The binder in this story covers a surface that is part helix and part strand. The helix offers hydrophobic side chains mixed with charged ones, and the strands beside it offer aromatic rings and an edge of backbone. The target is a MADS-box domain-containing protein from seed plants, possibly just one domain of it, and the binder is a 123-residue nanobody.

Target sequence: MGRGRVELKRIENKINRQVTFSKRRNGLLKKAYELSVLCDAEVALIIFSSRGKLYEFGSAGTTKTLERYQHCCYNAQDSNGALSETQSWYQEMSKLKAKFEALQRTQRSTSRL

Starting nanobody: QVQLQESGGGLVQAGSSLRLACAATGSISSIFVMGWYRQAPGKQRGMVAIIFADGTTNYADSVKGRFTISRDNAKNTVYLQMNSLKPEDTATYYCHAFALVRRGSGDRTEQYWGQGTQVTVSS

Predicted starting complex, target first:
Amino acid sequence: MGRGRVELKRIENKINRQVTFSKRRNGLLKKAYELSVLCDAEVALIIFSSRGKLYEFGSAGTTKTLERYQHCCYNAQDSNGALSETQSWYQEMSKLKAKFEALQRTQRSTSRL
Amino acid sequence: QVQLQESGGGLVQAGSSLRLACAATGSISSIFVMGWYRQAPGKQRGMVAIIFADGTTNYADSVKGRFTISRDNAKNTVYLQMNSLKPEDTATYYCHAFALVRRGSGDRTEQYWGQGTQVTVSS
């Protein structure tokens, strides 16, 4: 069964936008989780709301999946220099993430399972 | 932080029934899915049944029609009714939950696992 007539329009009322966002986000989280467990997919879902709030889901951990994505992007080669600037940003992000994870590992080793 | 406690496992004969329970405690208001996974010796841990906060369920094909997952929101407890048990259902059964946890200005999903309860089905 296909959807009935759906017209996606900008939500004018602030309260209605908040309710719609929460419902749509929860639906995405549910589908992402279902995809990961029913199809063995590695999924990361990252959402920033219009107010800048972060919502995230990672079936294998968001950091792990982002690293896998970065490796795919880093290994992709472009015929010009455009990738060097993008690669620089990814390299900087990877360095910061490694430092953050190292600090978290120190914290986790004192509160292991 | 969420803690999960399983109960109800044991040794039963093929064709028998068992009911597993998983009680969630702690920061439980944001659990959006709970469920059961199982791991037999030498196999990978696999999904058995899950239930979302809206009551929607999913089952592994191998248990459809035999197992039923249900949720008591007042007790923050998820149940797995296992009917017509087979020797191949022998495994450690783990309770699992995903929760949205407030982290700074946003929400992050976190996973929680129980310690597991053994189910052994003899032929």

Numbering runs sequentially along each chain and follows no antibody scheme. All structures and effects described here come from computation, with no experiment behind them.

At the outset, the nanobody's CDR1 and CDR2 loops face the target's helix around K30 and Y33, while CDR3 reaches from the helix to the target's strand at L54 to F57. Each step makes one or more replacements in the incumbent, the best design so far, and is judged against it.

## Step 1: Asparagine in CDR1

Does F32N reduce the binder's predicted affinity for the target? Yes, it reduces it. The binder's F32 only grazes the target's L29 and F57, yet with the smaller, polar asparagine the model cannot settle on a docking position. Such light contacts do not explain the loss.

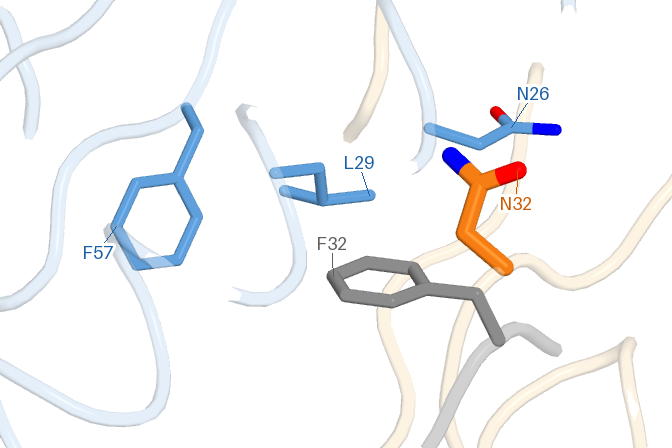
F32N near the target's N26, L29 and F57, with the old side chain gray, the new one orange and target residues blue. These views use one predicted model apiece and draw its polar contacts as dashes; the text follows the consensus of the predictions, so the two can differ.

## Step 2: Trimming side chains

Is the variant with V33A, I50T and R102K predicted to bind worse? No, about equally. Alanine in CDR1 and threonine in CDR2 still rest against the target's Y33. In CDR3, lysine makes no lasting contact, whereas arginine sat near the like-charged target K53. Hydrogen bonds from binder H96 to target Y33 and from the binder's T109 side chain to the target's E56 backbone disappear, perhaps offsetting any relief. The incumbent stays.

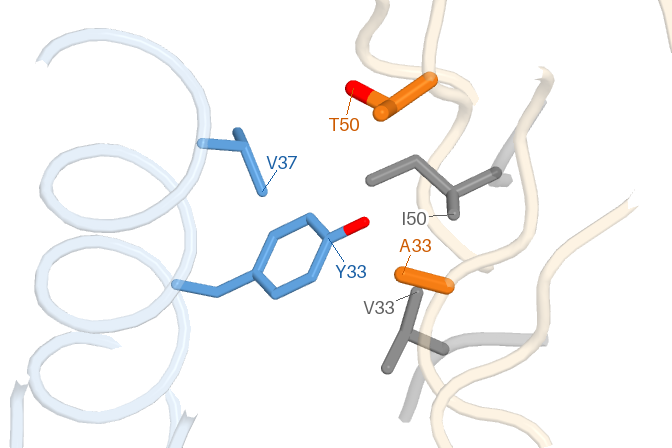
I50T and V33A beside the target's Y33 and V37.

## Step 3: Two charges and a ring

True or false: V33E, F52R and G106Y together would favor predicted binding. False; they would disfavor it, and no reliable complex emerges. The binder's V33 and F52 both lean on the target's Y33, with F52 also covering K30 and E34, while G106 only skims target L54. Putting charges against the tyrosine ring is a plausible cause, though the replacements cannot be separated.

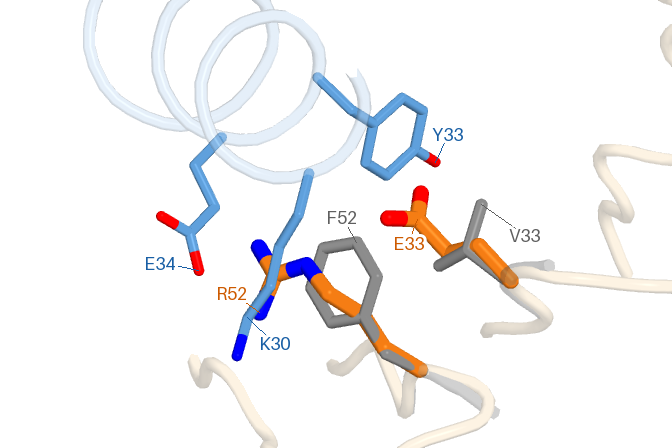
F52R and V33E with the target's K30, Y33 and E34, the variant overlaid on the earlier design's pose.

## Step 4: Changing two phenylalanines

Does predicted binding rise after F52Y and F98N? No, it stays flat. Tyrosine keeps a ring against the target's K30, Y33 and E34. Asparagine in CDR3 still touches target Y33 but lets go of F57. Meanwhile the binder's F32 settles onto target L29 and Y33, which may compensate. Neither replacement is kept.

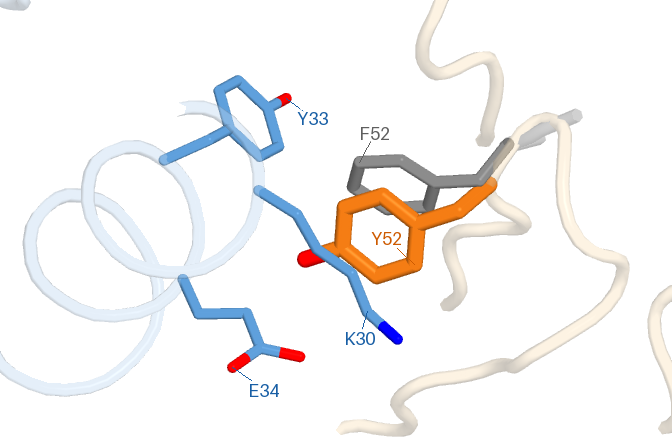
F52Y against the target's K30, Y33 and E34.

## Step 5: Lysine in CDR3

Does G106K reduce the predicted affinity? No, it leaves it about as is. Lysine lies against the target's L54, which glycine hardly reaches. The extra contact seems worth little, and glycine stays.

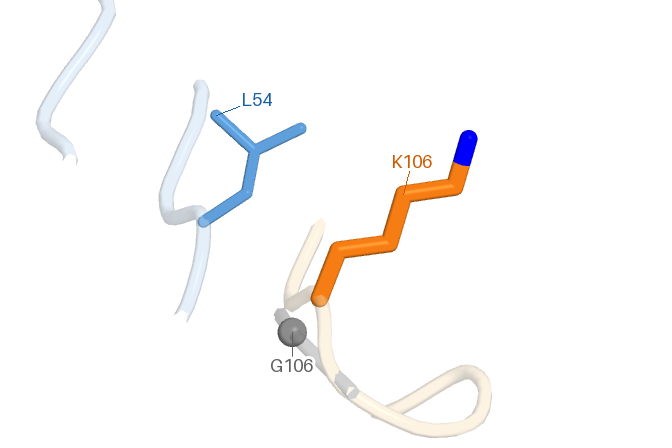
G106K next to the target's L54.

## Step 6: A pair of threonines

Is the variant with R102T and D107T expected to bind worse? No, about equally. Removing the arginine ends its close approach to the target's K53, to no evident benefit. Binder T107 does what aspartate did, touching target Y55 and pairing backbone to backbone with L54 and E56. Those hydrogen bonds need no particular side chain, which probably explains the tolerance. The incumbent is unchanged.

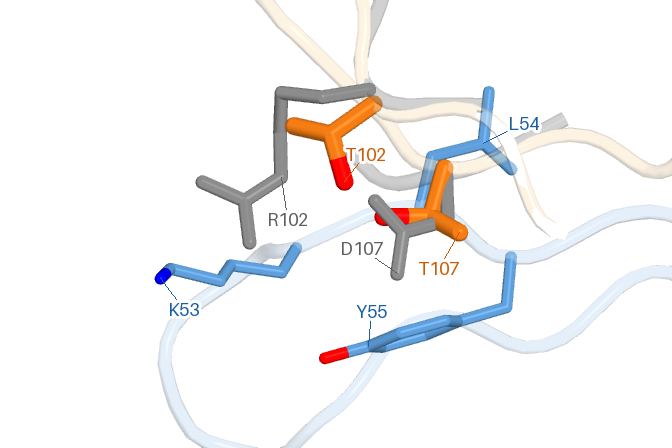
D107T and R102T near the target's K53, L54 and Y55.

## Step 7: Glutamine, tryptophan and alanine

True or false: relative to the incumbent, F32Q, L100W and D107A would favor predicted binding. True, and this variant becomes the incumbent.

Where the binder's L100 touched only target L29, tryptophan spans R25, L29 and Y55 and hydrogen-bonds to N26. Its broad ring, with a hydrogen-bond donor on one edge, seems well suited to bridging helix and strand. Binder Q32 also bonds to N26 and rests on L29, while A107 preserves the backbone pairing. The gain belongs to the three replacements as a group.

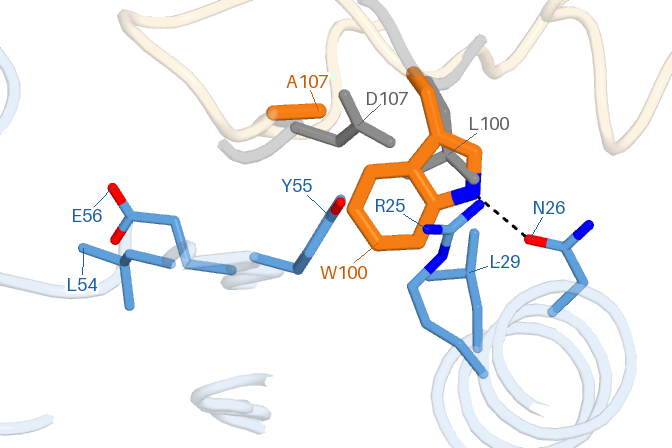
D107A and L100W with the target's R25, N26, L29, L54, Y55 and E56, the old binder overlaid on the new pose.

## Step 8: Along CDR3

Does computed binding rise after F98Y, S105E and R108K? No, it stays flat. Tyrosine keeps the target's Y33 and F57 but loses L29. Glutamate leans on target K53 without forming a salt bridge, and lysine rests on target E56 as arginine did. These look like even trades, and none is carried forward.

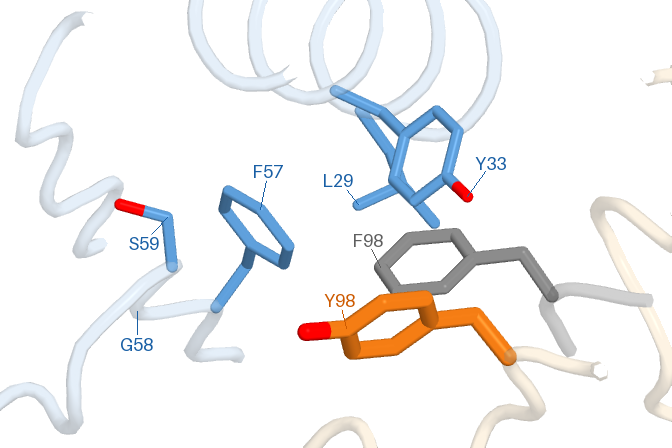
F98Y among the target's L29, Y33, F57, G58 and S59.

## Step 9: Positions 32 and 100

Do Q32F and W100L reduce the predicted affinity? Yes, they reduce it, and the binder's placement becomes uncertain. These reversions remove the side chains that bond to the target's N26, along with the ring that reaches R25 and Y55. What remains is the starting design plus D107A, so that alanine alone seems unable to account for the earlier gain.

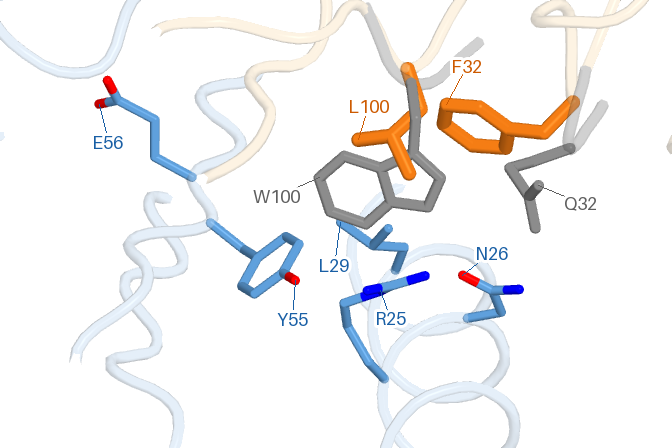
W100L and Q32F near the target's R25, N26, L29, Y55 and E56.

## Step 10: Arginine in CDR1

Is the V33R variant predicted to bind worse? Yes, far worse, with no dependable docked structure. The binder's valine sits against the target's Y33, and a long, charged arginine probably cannot be accommodated there. That fits the earlier results, where alanine was tolerated and glutamate was part of a weaker design.

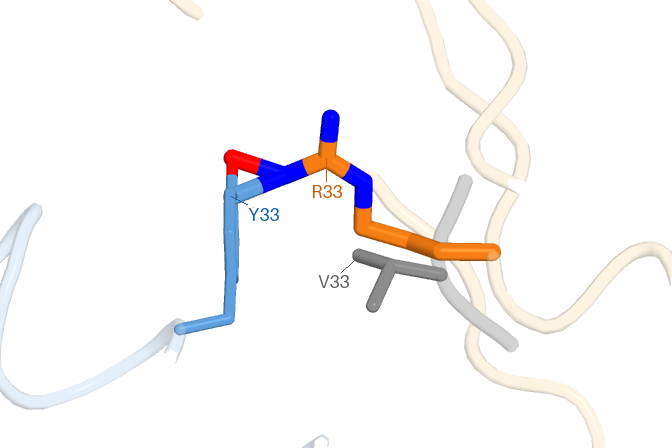
V33R beside the target's Y33.

## Step 11: Isoleucine and alanine

True or false: N58I and T109A would favor modelled binding. True, by a wide margin, and both enter the incumbent.

In CDR2, isoleucine takes over asparagine's contact with the target's L38, plausibly a better match because both partners are now hydrophobic. In CDR3, alanine keeps the backbone bond to target E56 and the contact with F57, though it loses L29 in this model. Neither replacement is tested alone, so their shares are unknown.

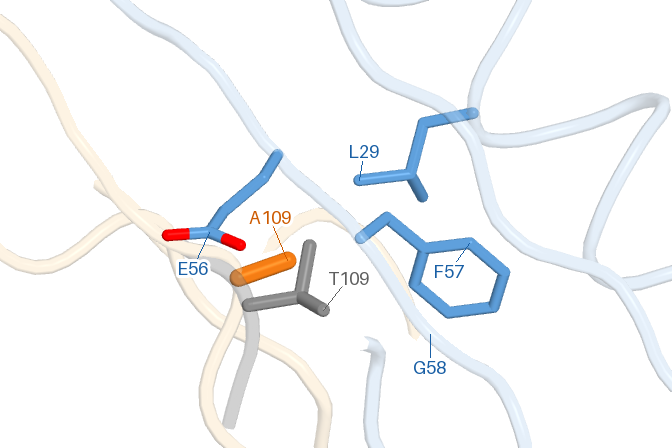
T109A with the target's L29, E56, F57 and G58.

## Step 12: Positions 32 and 100 in a new setting

Does predicted binding rise after Q32F and W100L in this incumbent? No, it falls. This time the complex is defined well enough to show what changes. Phenylalanine touches the target's L29 and F57 but not N26. Leucine holds only L29, giving up R25, Y55 and the hydrogen bond to N26. The smaller footprint likely explains the drop, so binder Q32 and W100 stay.

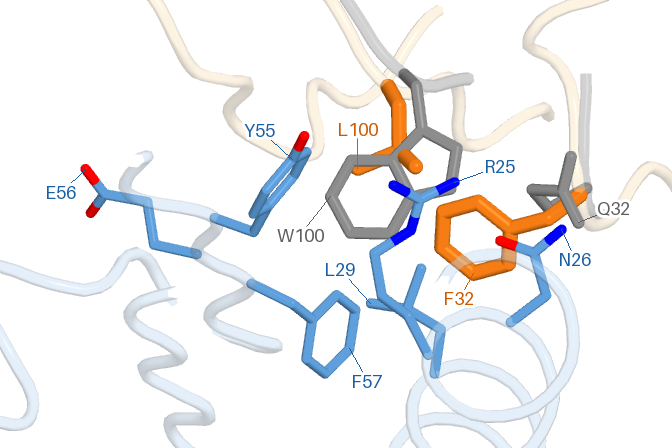
W100L and Q32F amid the target's R25, N26, L29, Y55, E56 and F57.

## Step 13: Threonine and leucine

Do F52T and W100L reduce the expected affinity? Yes, sharply, and the model no longer places the binder with confidence. The binder's F52 covers target K30, Y33 and E34, and its W100 covers R25, L29 and Y55. Shrinking both probably weakens two separate anchors at once, though the cost of each is unknown.

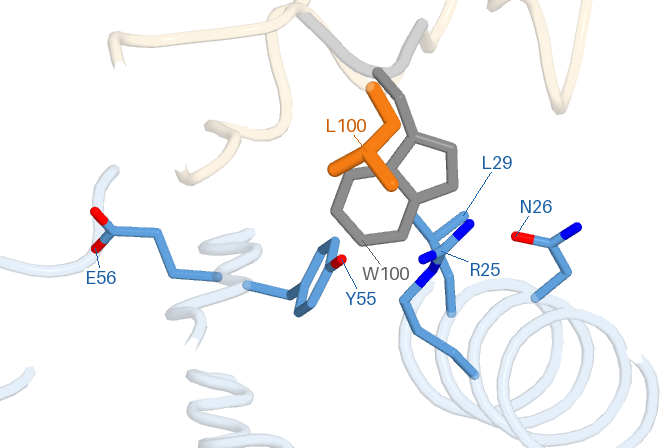
W100L near the target's R25, N26, L29, Y55 and E56, the variant overlaid on the earlier design's pose.

## Step 14: Leucine at 98

Is the F98L variant predicted to bind worse? No, better, and it becomes the incumbent. Leucine retains the target's Y33 and F57 and also reaches L29, while binder Q111 regains a hydrogen bond to the backbone of target S59. A branched hydrophobic side chain may fit this spot more comfortably than a ring. Contacts alone do not settle it, since phenylalanine also touched L29 in an earlier design.

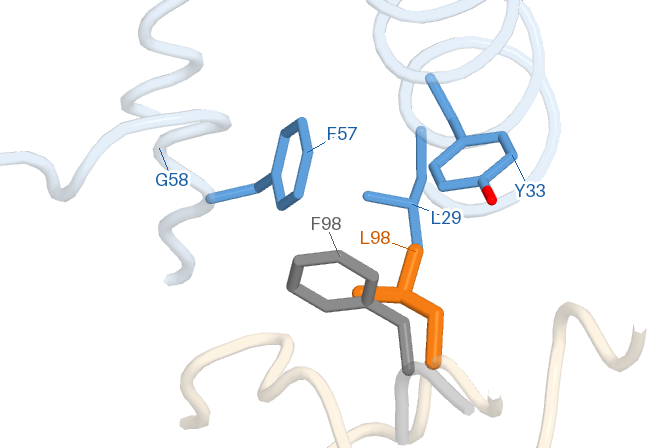
F98L among the target's L29, Y33, F57 and G58.

## Step 15: Aspartate in CDR2

True or false: T56D would favor predicted binding. False; binding would be essentially unaffected. The binder's threonine hydrogen-bonds to the target's K30, and aspartate makes a salt bridge instead. Binder D54 already pairs with that lysine, so a second negative charge may add little. Threonine stays.

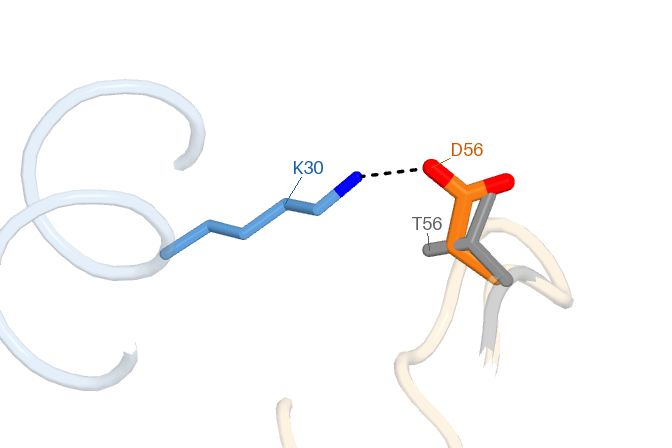
T56D facing the target's K30.

## Step 16: Across CDR1 and CDR2

Does computed binding rise after V33F, I50L and F52E? No, it falls. The new phenylalanine and leucine both touch the target's Y33, and the phenylalanine also reaches K30. Glutamate forms a salt bridge with target K30, but leaves Y33 and sits near the like-charged E34. The binder's D54 and T56 also lose their bonds to K30. The new salt bridge seems a poor exchange, although any of the replacements could contribute.

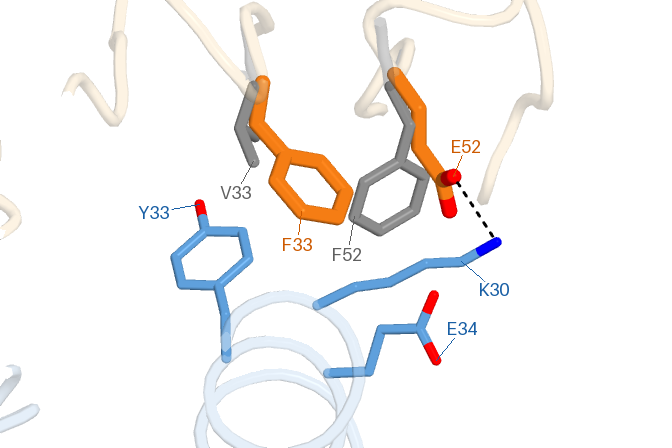
F52E and V33F with the target's K30, Y33 and E34, the old binder overlaid on the new pose.

## Step 17: Positions 53, 105 and 108

Do A53F, S105G and R108T reduce the predicted affinity? No, they leave it about as is. Binder position 53 makes no consistent target contact with either side chain. Glycine loosens the touch on target K53, and threonine trades arginine's salt bridge with target E56 for a hydrogen bond. That salt bridge appears dispensable, but the incumbent stays.

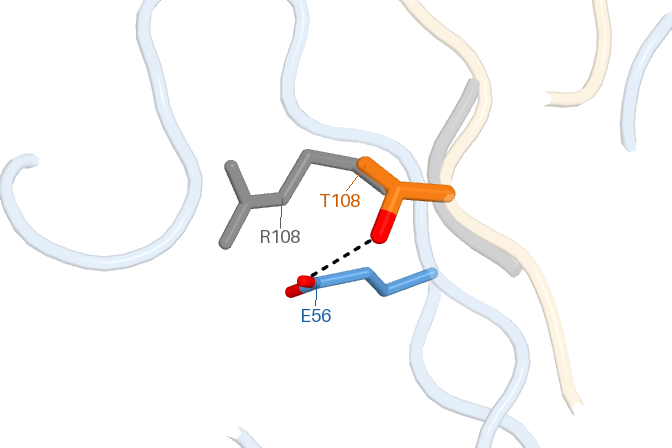
R108T beside the target's E56, the old binder overlaid on the new pose.

## Step 18: Polar replacements

Is the variant with T56D, G106Q and R108T predicted to bind worse? No, about equally. Aspartate again pairs with the target's K30, and threonine bonds to E56. Glutamine rests on target L54 and also bonds to E56. Such polar contacts may barely repay the cost of displacing water, and none of these replacements is kept.

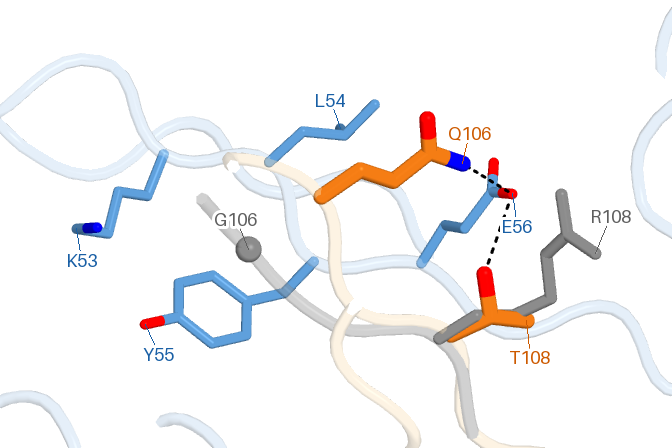
G106Q and R108T along the target's K53, L54, Y55 and E56.

## The resulting design

The best design is the incumbent from step 14, carrying F32Q, N58I, F98L, L100W, D107A and T109A. Its interface is modelled with confidence, and it is predicted to bind far better than the starting nanobody.

Final sequence: QVQLQESGGGLVQAGSSLRLACAATGSISSIQVMGWYRQAPGKQRGMVAIIFADGTTIYADSVKGRFTISRDNAKNTVYLQMNSLKPEDTATYYCHALAWVRRGSGARAEQYWGQGTQVTVSS

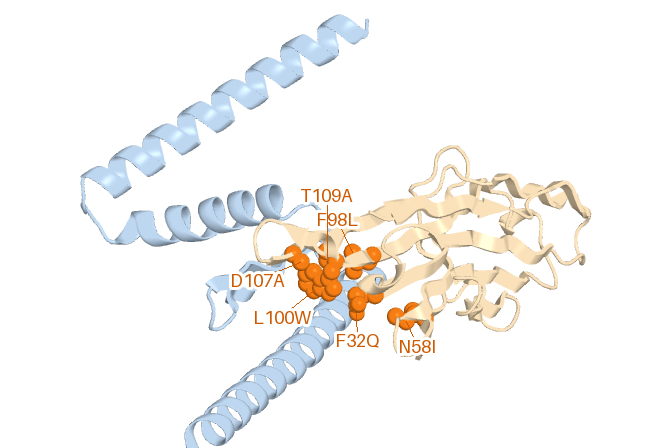
The whole final complex, with the target pale blue, the binder pale orange and side chains that differ from the start as orange spheres.

## What this target wants

The predictions favor close packing around the target's L29, Y33 and F57. Leucine at binder position 98 touches all of them and is the only replacement shown to help on its own. Around target Y33, the favored arrangement is a small nonpolar residue at binder position 33 and an aromatic ring at 52, with binder Y37 and H96 supplying hydrogen bonds. Tryptophan at 100, accompanied by glutamine at 32, extends the interface to target R25, N26 and Y55. Isoleucine at 58, gained together with alanine at 109, gives target L38 a hydrophobic partner.

Along the target's strand, the models keep backbone pairing from binder positions 107 and 109, where alanine suffices. Target K30 is served by binder D54 and T56, and extra polar contacts there or along the strand bring no clear predicted gain.

The predictions argue against arginine at binder position 33 and asparagine at 32. Less directly, since these came only in combinations, they also argue against glutamate or a bulky ring at 33, losing the ring at 52, and shrinking the tryptophan at 100.